The target is an acylphosphatase from Alphaproteobacteria.

Target sequence: MSSADHGSVRVRISGRVQGVGFRAWTEREAQLRNLSGWVMNTPGGDVEALFAGPADRVEDMLAACGKGPRLASVKTVEVIGTGEESPEPFTIRAK

Starting minibinder sequence: QMILRFIELLRQKRPFRLFGSLFLPFESEKGQPHAVAAEDPEEAAEKLKELGNDEAYDYYFNQ

Predicted complex (target, then binder):
Amino acid sequence: MSSADHGSVRVRISGRVQGVGFRAWTEREAQLRNLSGWVMNTPGGDVEALFAGPADRVEDMLAACGKGPRLASVKTVEVIGTGEESPEPFTIRAK
Amino acid sequence: QMILRFIELLRQKRPFRLFGSLFLPFESEKGQPHAVAAEDPEEAAEKLKELGNDEAYDYYFNQ
Repeated sequence: MSSADHGSVRVRISGRVQGVGFRAWTEREAQLRNLSGWVMNTPGGDVEALFAGPADRVEDMLAACGKGPRLASVKTVEVIGTGEESPEPFTIRAK
Repeated sequence: QMILRFIELLRQKRPFRLFGSLFLPFESEKGQPHAVAAEDPEEAAEKLKELGNDEAYDYYFNQ
């Protein structure tokens, strides 16, 4: 994989991930990596996110999501899509 | 579109570490790539039990 490549990934993150500061943590970590995308809570108790940017930065972000913030207990990371565009700054979505 | 190394590793049905996190890949019933994320194998085993995925648990922790 070339480090110059860009990619995007949409993931569903399950576990004790709502009500533990996960979305705020995700926004900060994505911004530190200069990633575009978004993060949101789902009705089922998961967190869903889109990360877009340089492939090595997206992969680093995905690994970080495996741990999450201190109060979170991430159980699974599921890739639910790839290639979706996100030109805007990284945001927390209400929906 | 690039296929991320993370996605390639998920498909290989073997444990892997990426930046210190341990991932145990398994297939969902809809065929989407999943992994349990943990700090060590004991934590991964606990998470597989919580998921109720006996097939994945047996694959990694029973012979």

All structures and outcomes here come from comparing computed predictions, and none was measured.

## Mutant 1: positions 4 and 19

With lysine in place of Leu4 and histidine in place of Phe19 in the binder, predicted binding was weaker than for the starting design, which remained the reference. Leu4 had rested against target Val9, Ala55 and Glu59, and Phe19 against target Asp60 and Ala63. The mutant could not be placed reliably on the target. Lost hydrophobic contact is a plausible cause, but the effects of the two mutations could not be separated.

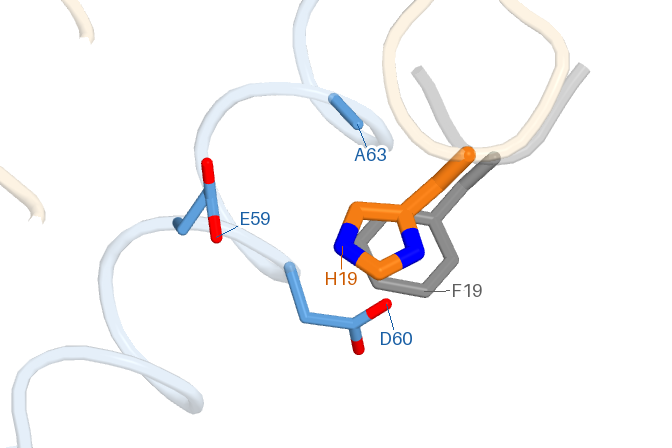
Histidine (orange) in place of binder Phe19 (gray), with target Glu59, Asp60 and Ala63 in blue. Dashes in these pictures mark polar contacts in a single prediction; the text follows the consensus of the predictions, so the two can differ.

## Mutant 2: position 4

The mutant with histidine in place of Leu4 was predicted to bind less tightly than the reference, and was set aside. Again no dependable binding geometry emerged. Changing this loop residue alone was enough to do harm, which suggests that the patch around target Val9 and Ala55 prefers an aliphatic side chain to a polar ring.

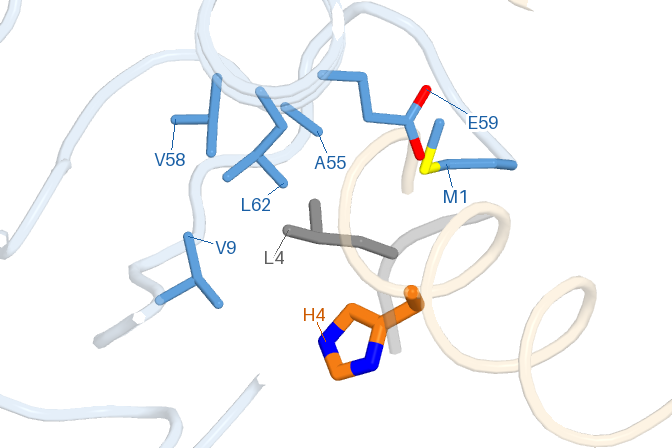
Histidine in place of binder Leu4, laid onto the earlier design's pose, with target Val9, Ala55, Val58, Glu59 and Leu62.

## Mutant 3: position 32

According to the structural model, serine in place of Gln32 increased binding. The loop glutamine had lain against target Glu78 and Ile80. Serine gave up Ile80 but stayed against Glu78 and formed a hydrogen bond to it, probably because its short side chain held a hydroxyl within easy reach of the carboxylate. This mutant became the reference.

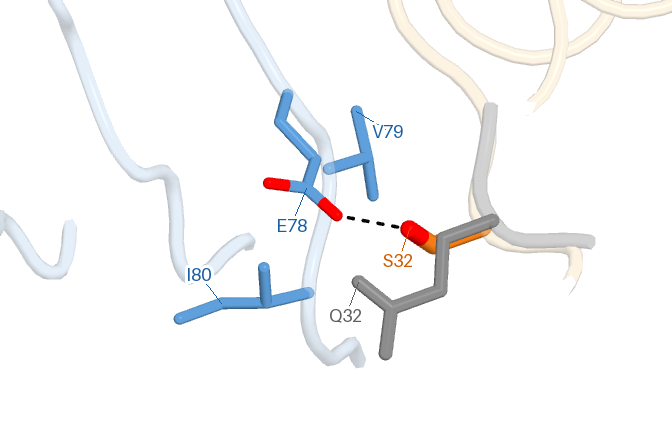
Serine in place of binder Gln32, with target Glu78, Val79 and Ile80.

## Mutant 4: position 2

Set against the reference, the mutant with arginine in place of Met2 was predicted to bind tighter. Methionine had touched target Ala4 and Asp5, whereas arginine met target Ala55 and made a main-chain hydrogen bond with target His6. Next door, binder Gln1 gained contacts with target His6 and Gly83 and a hydrogen bond to target Ser8.

The benefit seems to have come from a better-seated N-terminal loop. A positive charge may also suit the neighborhood of target Asp5, although no salt bridge appeared. Arg2 was carried forward.

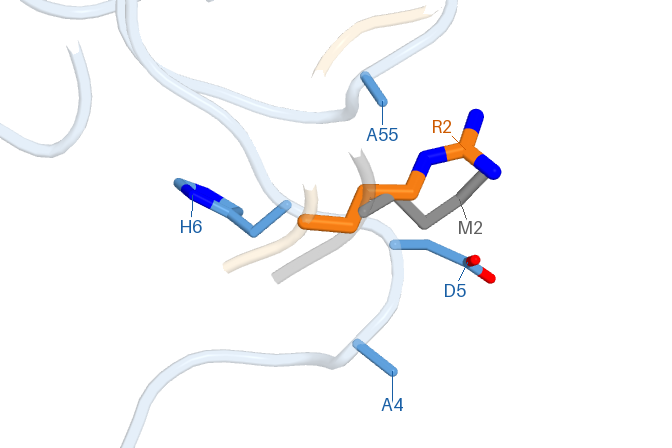
Arginine in place of binder Met2, with target Ala4, Asp5, His6 and Ala55.

## Mutant 5: position 35

Computed binding with phenylalanine in place of Ala35 was about the same. This residue, in the binder's third strand, kept its backbone pairing with target Val77, and now also leaned on that valine and hydrogen-bonded through its backbone to target Thr76. However, binder Leu4 lost target Val9, and binder Phe6 traded its packing against target Val77 and Val79 for Glu59. The gains and losses may have cancelled, and Ala35 stayed.

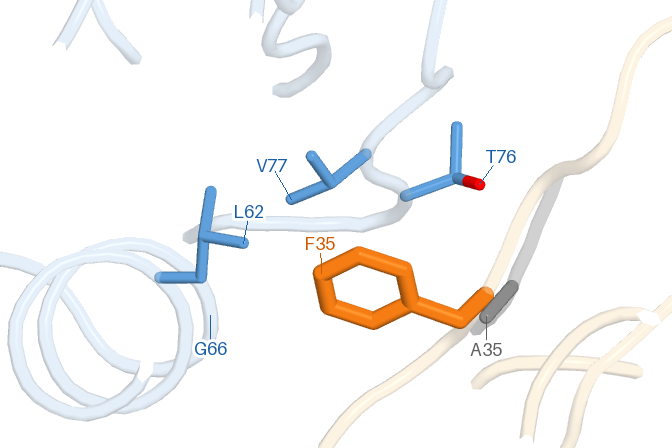
Phenylalanine in place of binder Ala35, with target Leu62, Gly66, Thr76 and Val77.

## Mutant 6: position 2

The binder with glutamate in place of Arg2 was expected to hold the target less tightly than the reference. Arginine's backbone bond to target His6 and its contact with target Ala55 disappeared, and the new carboxylate sat close to target Asp5. Binder Gln1 also lost target His6 and Ser8, and binder Phe6 lost target Val77. Repulsion between the two acids probably unsettled the terminal loop. Arg2 was retained.

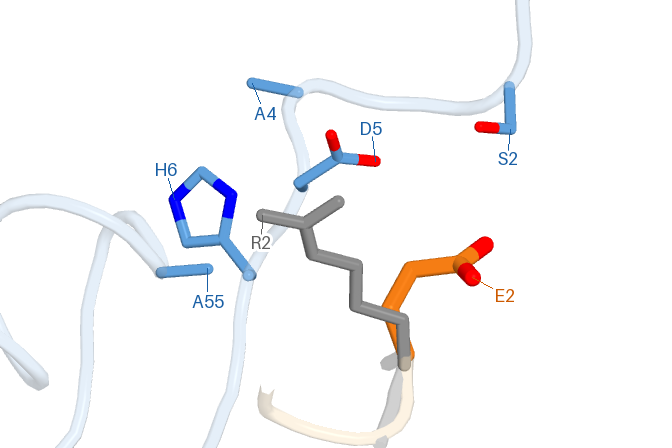
Glutamate in place of binder Arg2, with target Ala4, Asp5, His6 and Ala55.

## Mutant 7: position 1

In the model, isoleucine in place of Gln1 decreased binding. Both residues touched target His6, Gly7 and Gly83. Isoleucine added a main-chain bond with target Ser3 but lacked glutamine's hydrogen bond to target Ser8, and binder Arg2 came away from target Ala55. The position may favor a side chain that can hydrogen-bond as well as pack. The reference kept Gln1.

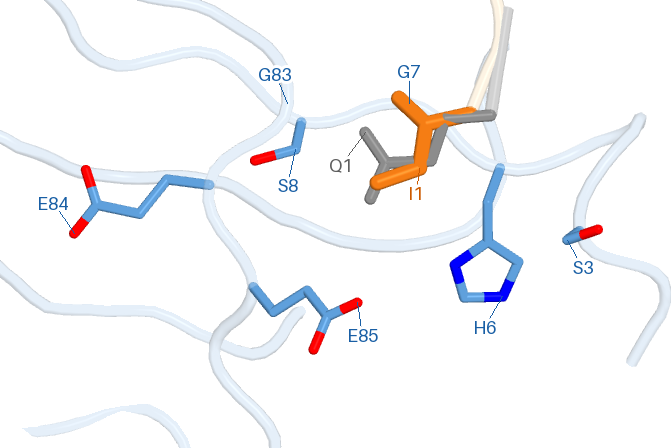
Isoleucine in place of binder Gln1, with target Ser3, His6, Gly7, Ser8 and Gly83.

## Mutant 8: position 4

Histidine in place of Leu4, now compared with the reference carrying Ser32 and Arg2, gave far weaker predicted binding. Leucine had nestled among target Val9, Ala55, Val58 and Glu59, while histidine found no lasting partner. Binder Ile3 picked up target Val58, but binder Gln1 and Arg2 lost their hold on target His6, and binder Phe6 lost its backbone bond to target Glu59. Leu4, which was kept, appears to be a hydrophobic anchor that positions the residues on either side.

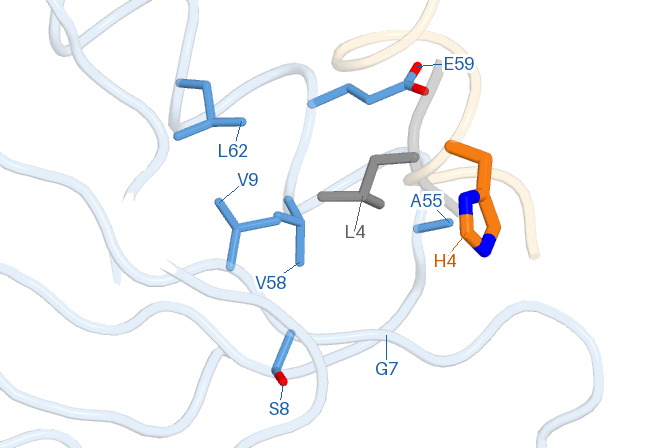
Histidine in place of binder Leu4, with target Val9, Ala55, Val58 and Glu59.

## Mutant 9: position 6

Binding with glycine in place of Phe6 was predicted to be far weaker. From the binder's first helix, Phe6 had covered target Leu62, Val77 and Val79 while its backbone bonded to target Glu59. The mutant had no trustworthy placement on the target. Removing the ring presumably left that hydrophobic surface unfilled, and glycine may also have loosened the helix. Phe6 stayed.

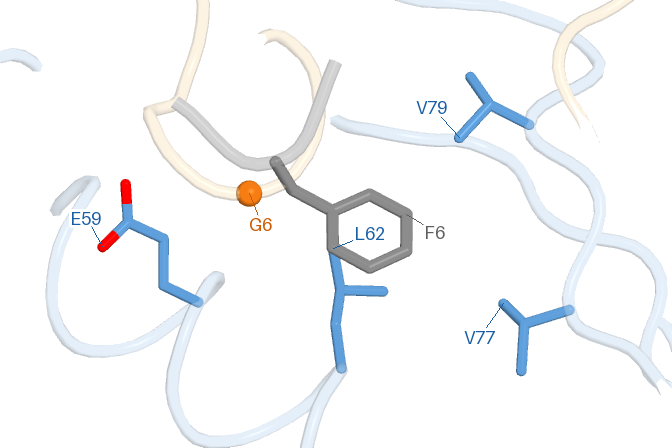
Glycine in place of binder Phe6, with target Glu59, Leu62, Val77 and Val79.

## Mutant 10: position 34

The mutant with valine in place of His34 was modelled as binding far more tightly than the reference. Valine remained against target Glu78 without histidine's hydrogen bond to it. Binder Phe23 gained target Gly66 and binder Pro33 gained target Val79, while binder Leu18 and Phe19 lost target Glu59, and Phe19 also lost target Asp60.

These contacts do not readily explain so large a gain. One possibility is that valine, a beta-branched residue well suited to sheets, steadied the third strand where it pairs with the target. Val34 joined the reference.

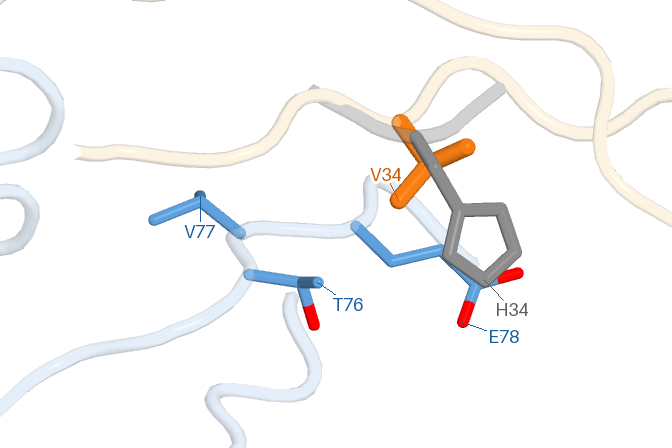
Valine in place of binder His34, with target Thr76, Val77 and Glu78.

## Mutant 11: positions 32 and 51

According to the model, histidine in place of Ser32 together with isoleucine in place of Leu51 left binding essentially unaffected. Histidine preserved the hydrogen bond to target Glu78 and also reached target Ile80. In the second helix, isoleucine met target Lys75 and Thr76 just as leucine had. Binder Phe19 gained target Asp60, and binder Val34 gained target Thr76. Each replacement seems to have done its predecessor's job, and neither was kept.

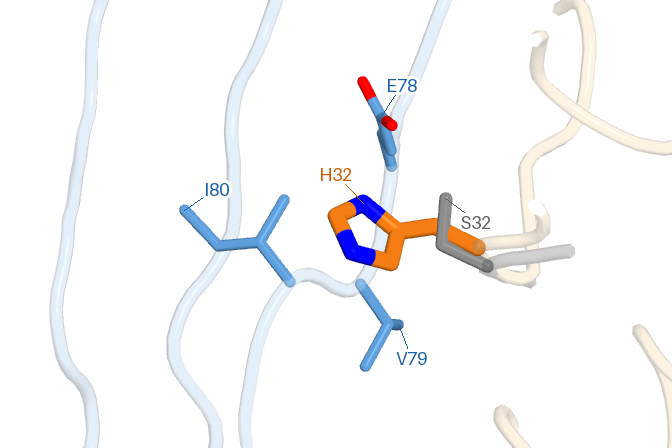
Histidine in place of binder Ser32, with target Glu78, Val79 and Ile80.

## Mutant 12: positions 4 and 51

Relative to the reference, aspartate in place of Leu4 with glutamate in place of Leu51 made predicted binding far weaker. Asp4 only grazed target Gly7 and Val9, and the binder's first two residues lost hydrogen bonds to target Ser3, Ser8 and His6. Glu51 kept leucine's contacts with target Lys75 and Thr76 and added a salt bridge to the lysine.

Neither that bridge nor new contacts from binder Leu18, Phe19 and Phe23 compensated. Given the histidine mutants, a charge at the nonpolar Leu4 site is the likelier cause, though neither mutation was tested alone. Both were dropped.

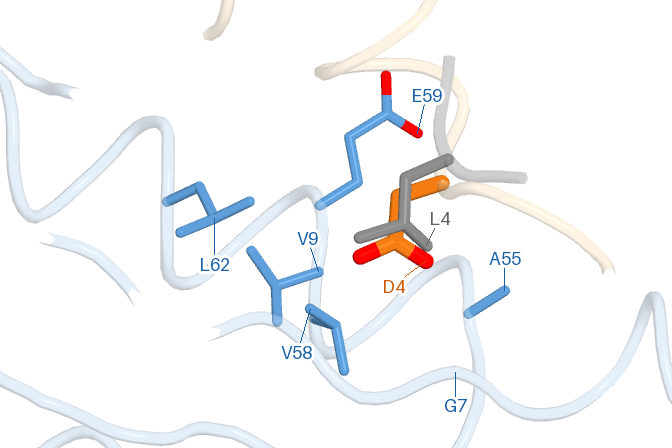
Aspartate in place of binder Leu4, with target Gly7, Val9, Ala55, Val58 and Glu59.

## Mutant 13: positions 1 and 19

With tyrosine in place of Gln1 and glycine in place of Phe19, computed binding was stronger. Tyrosine kept the main-chain bond with target Ser3 and the contacts with target His6 and Gly83 that glutamine made in this reference. It lost the hydrogen bond to the backbone of target Ser8, but spread over target Gly7, Ser8 and Glu85 and hydrogen-bonded to Glu85. Gly19 hardly reached target Ala63, where phenylalanine had rested.

A broad ring with a polar tip could account for the gain, but a contribution from the glycine cannot be excluded. Both mutations were carried forward.

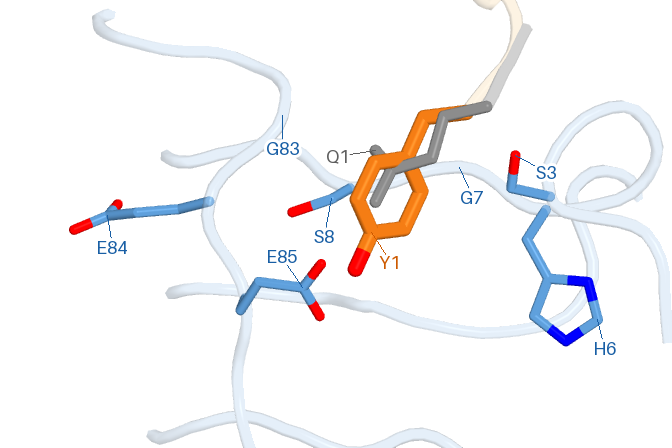
Tyrosine in place of binder Gln1, with target Ser3, His6, Gly7, Ser8, Gly83 and Glu85.

## Mutant 14: position 50

The binder with aspartate in place of Glu50 was predicted to bind about as tightly as the reference. Glutamate had reached from the second helix to form a salt bridge with target Lys75, which the shorter aspartate only brushed. That bridge probably contributed little, as is common for ion pairs exposed to water. Glu50 was retained.

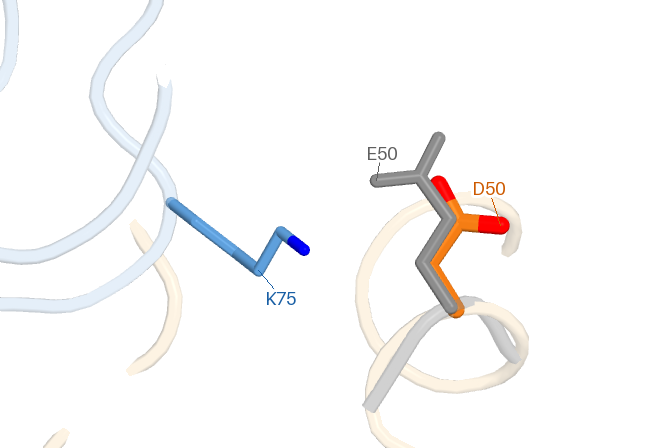
Aspartate in place of binder Glu50, with target Lys75.

## Mutant 15: position 36

In the structural model, tyrosine in place of Val36 greatly decreased binding. This third-strand valine had made only glancing contact with target Lys75 and Thr76. Tyrosine settled against Thr76, as did binder Val34, while binder Phe26 and Leu51 both lost it. The large ring may have crowded those neighbors or disturbed the binder's own fold, since the exchange of contacts seems too modest to explain the loss. Val36 stayed.

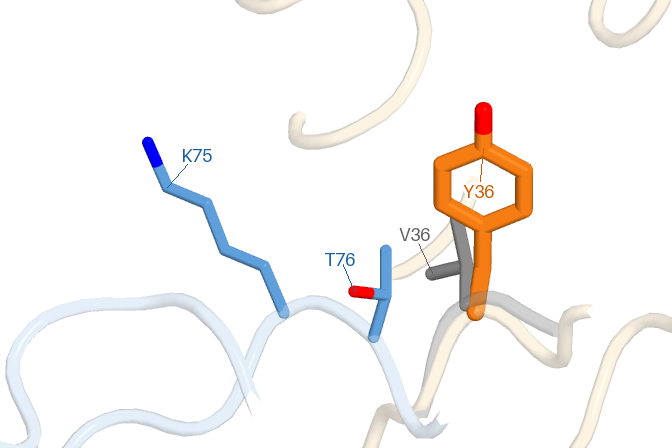
Tyrosine in place of binder Val36, with target Lys75 and Thr76.

## Mutant 16: position 33

The mutant with asparagine in place of Pro33 and the reference were predicted to bind about equally. Asparagine kept this loop residue's main-chain bond with target Val79 but lost proline's packing there. Binder Leu10 gained contact with that valine, and binder Val34 replaced binder Phe26 against target Thr76. The backbone bond may matter more here than the side chain. The mutation was not kept.

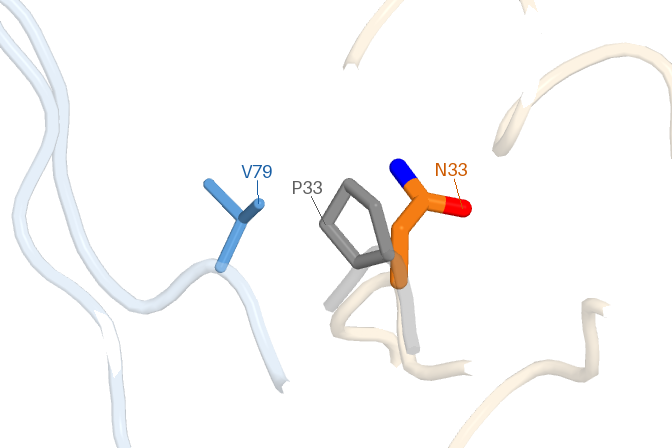
Asparagine in place of binder Pro33, with target Val79.

## The resulting design and the target's preferences

The best design overall was mutant 13, predicted to bind far more strongly than the start and differing from it by Tyr1, Arg2, Gly19, Ser32 and Val34.

Final sequence: YRILRFIELLRQKRPFRLGGSLFLPFESEKGSPVAVAAEDPEEAAEKLKELGNDEAYDYYFNQ

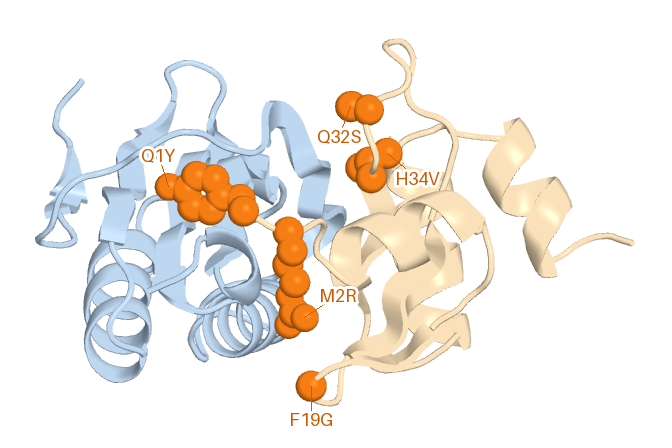
The final complex, with the target in pale blue, the binder in pale orange and the side chains that differ from the start as orange spheres.

The predictions favor two hydrophobic anchors on the binder: leucine at position 4, among target Val9, Ala55 and Val58, and phenylalanine at position 6, over target Leu62, Val77 and Val79. Every mutant with a polar or charged residue at 4 fared worse, as did glycine at 6.

They also favor a well-formed strand edge, with the backbones of binder residues 33, 35 and 37 bonded to target Val79, Val77 and Lys75, respectively. Valine suited binder positions 34 and 36, and a side chain that hydrogen-bonded to target Glu78 suited position 32. An aromatic ring brought no net gain at 35, and tyrosine is best avoided at 36.

At the binder's N-terminus, the predictions favor arginine over methionine or glutamate at position 2, where an acid would lie near target Asp5. Position 1 appears to prefer a side chain that both packs and hydrogen-bonds, although tyrosine was only tested alongside Gly19. The ring of binder Phe19 appeared dispensable in that pairing, and binder positions 50 and 51 accepted conservative changes with little effect on predicted binding.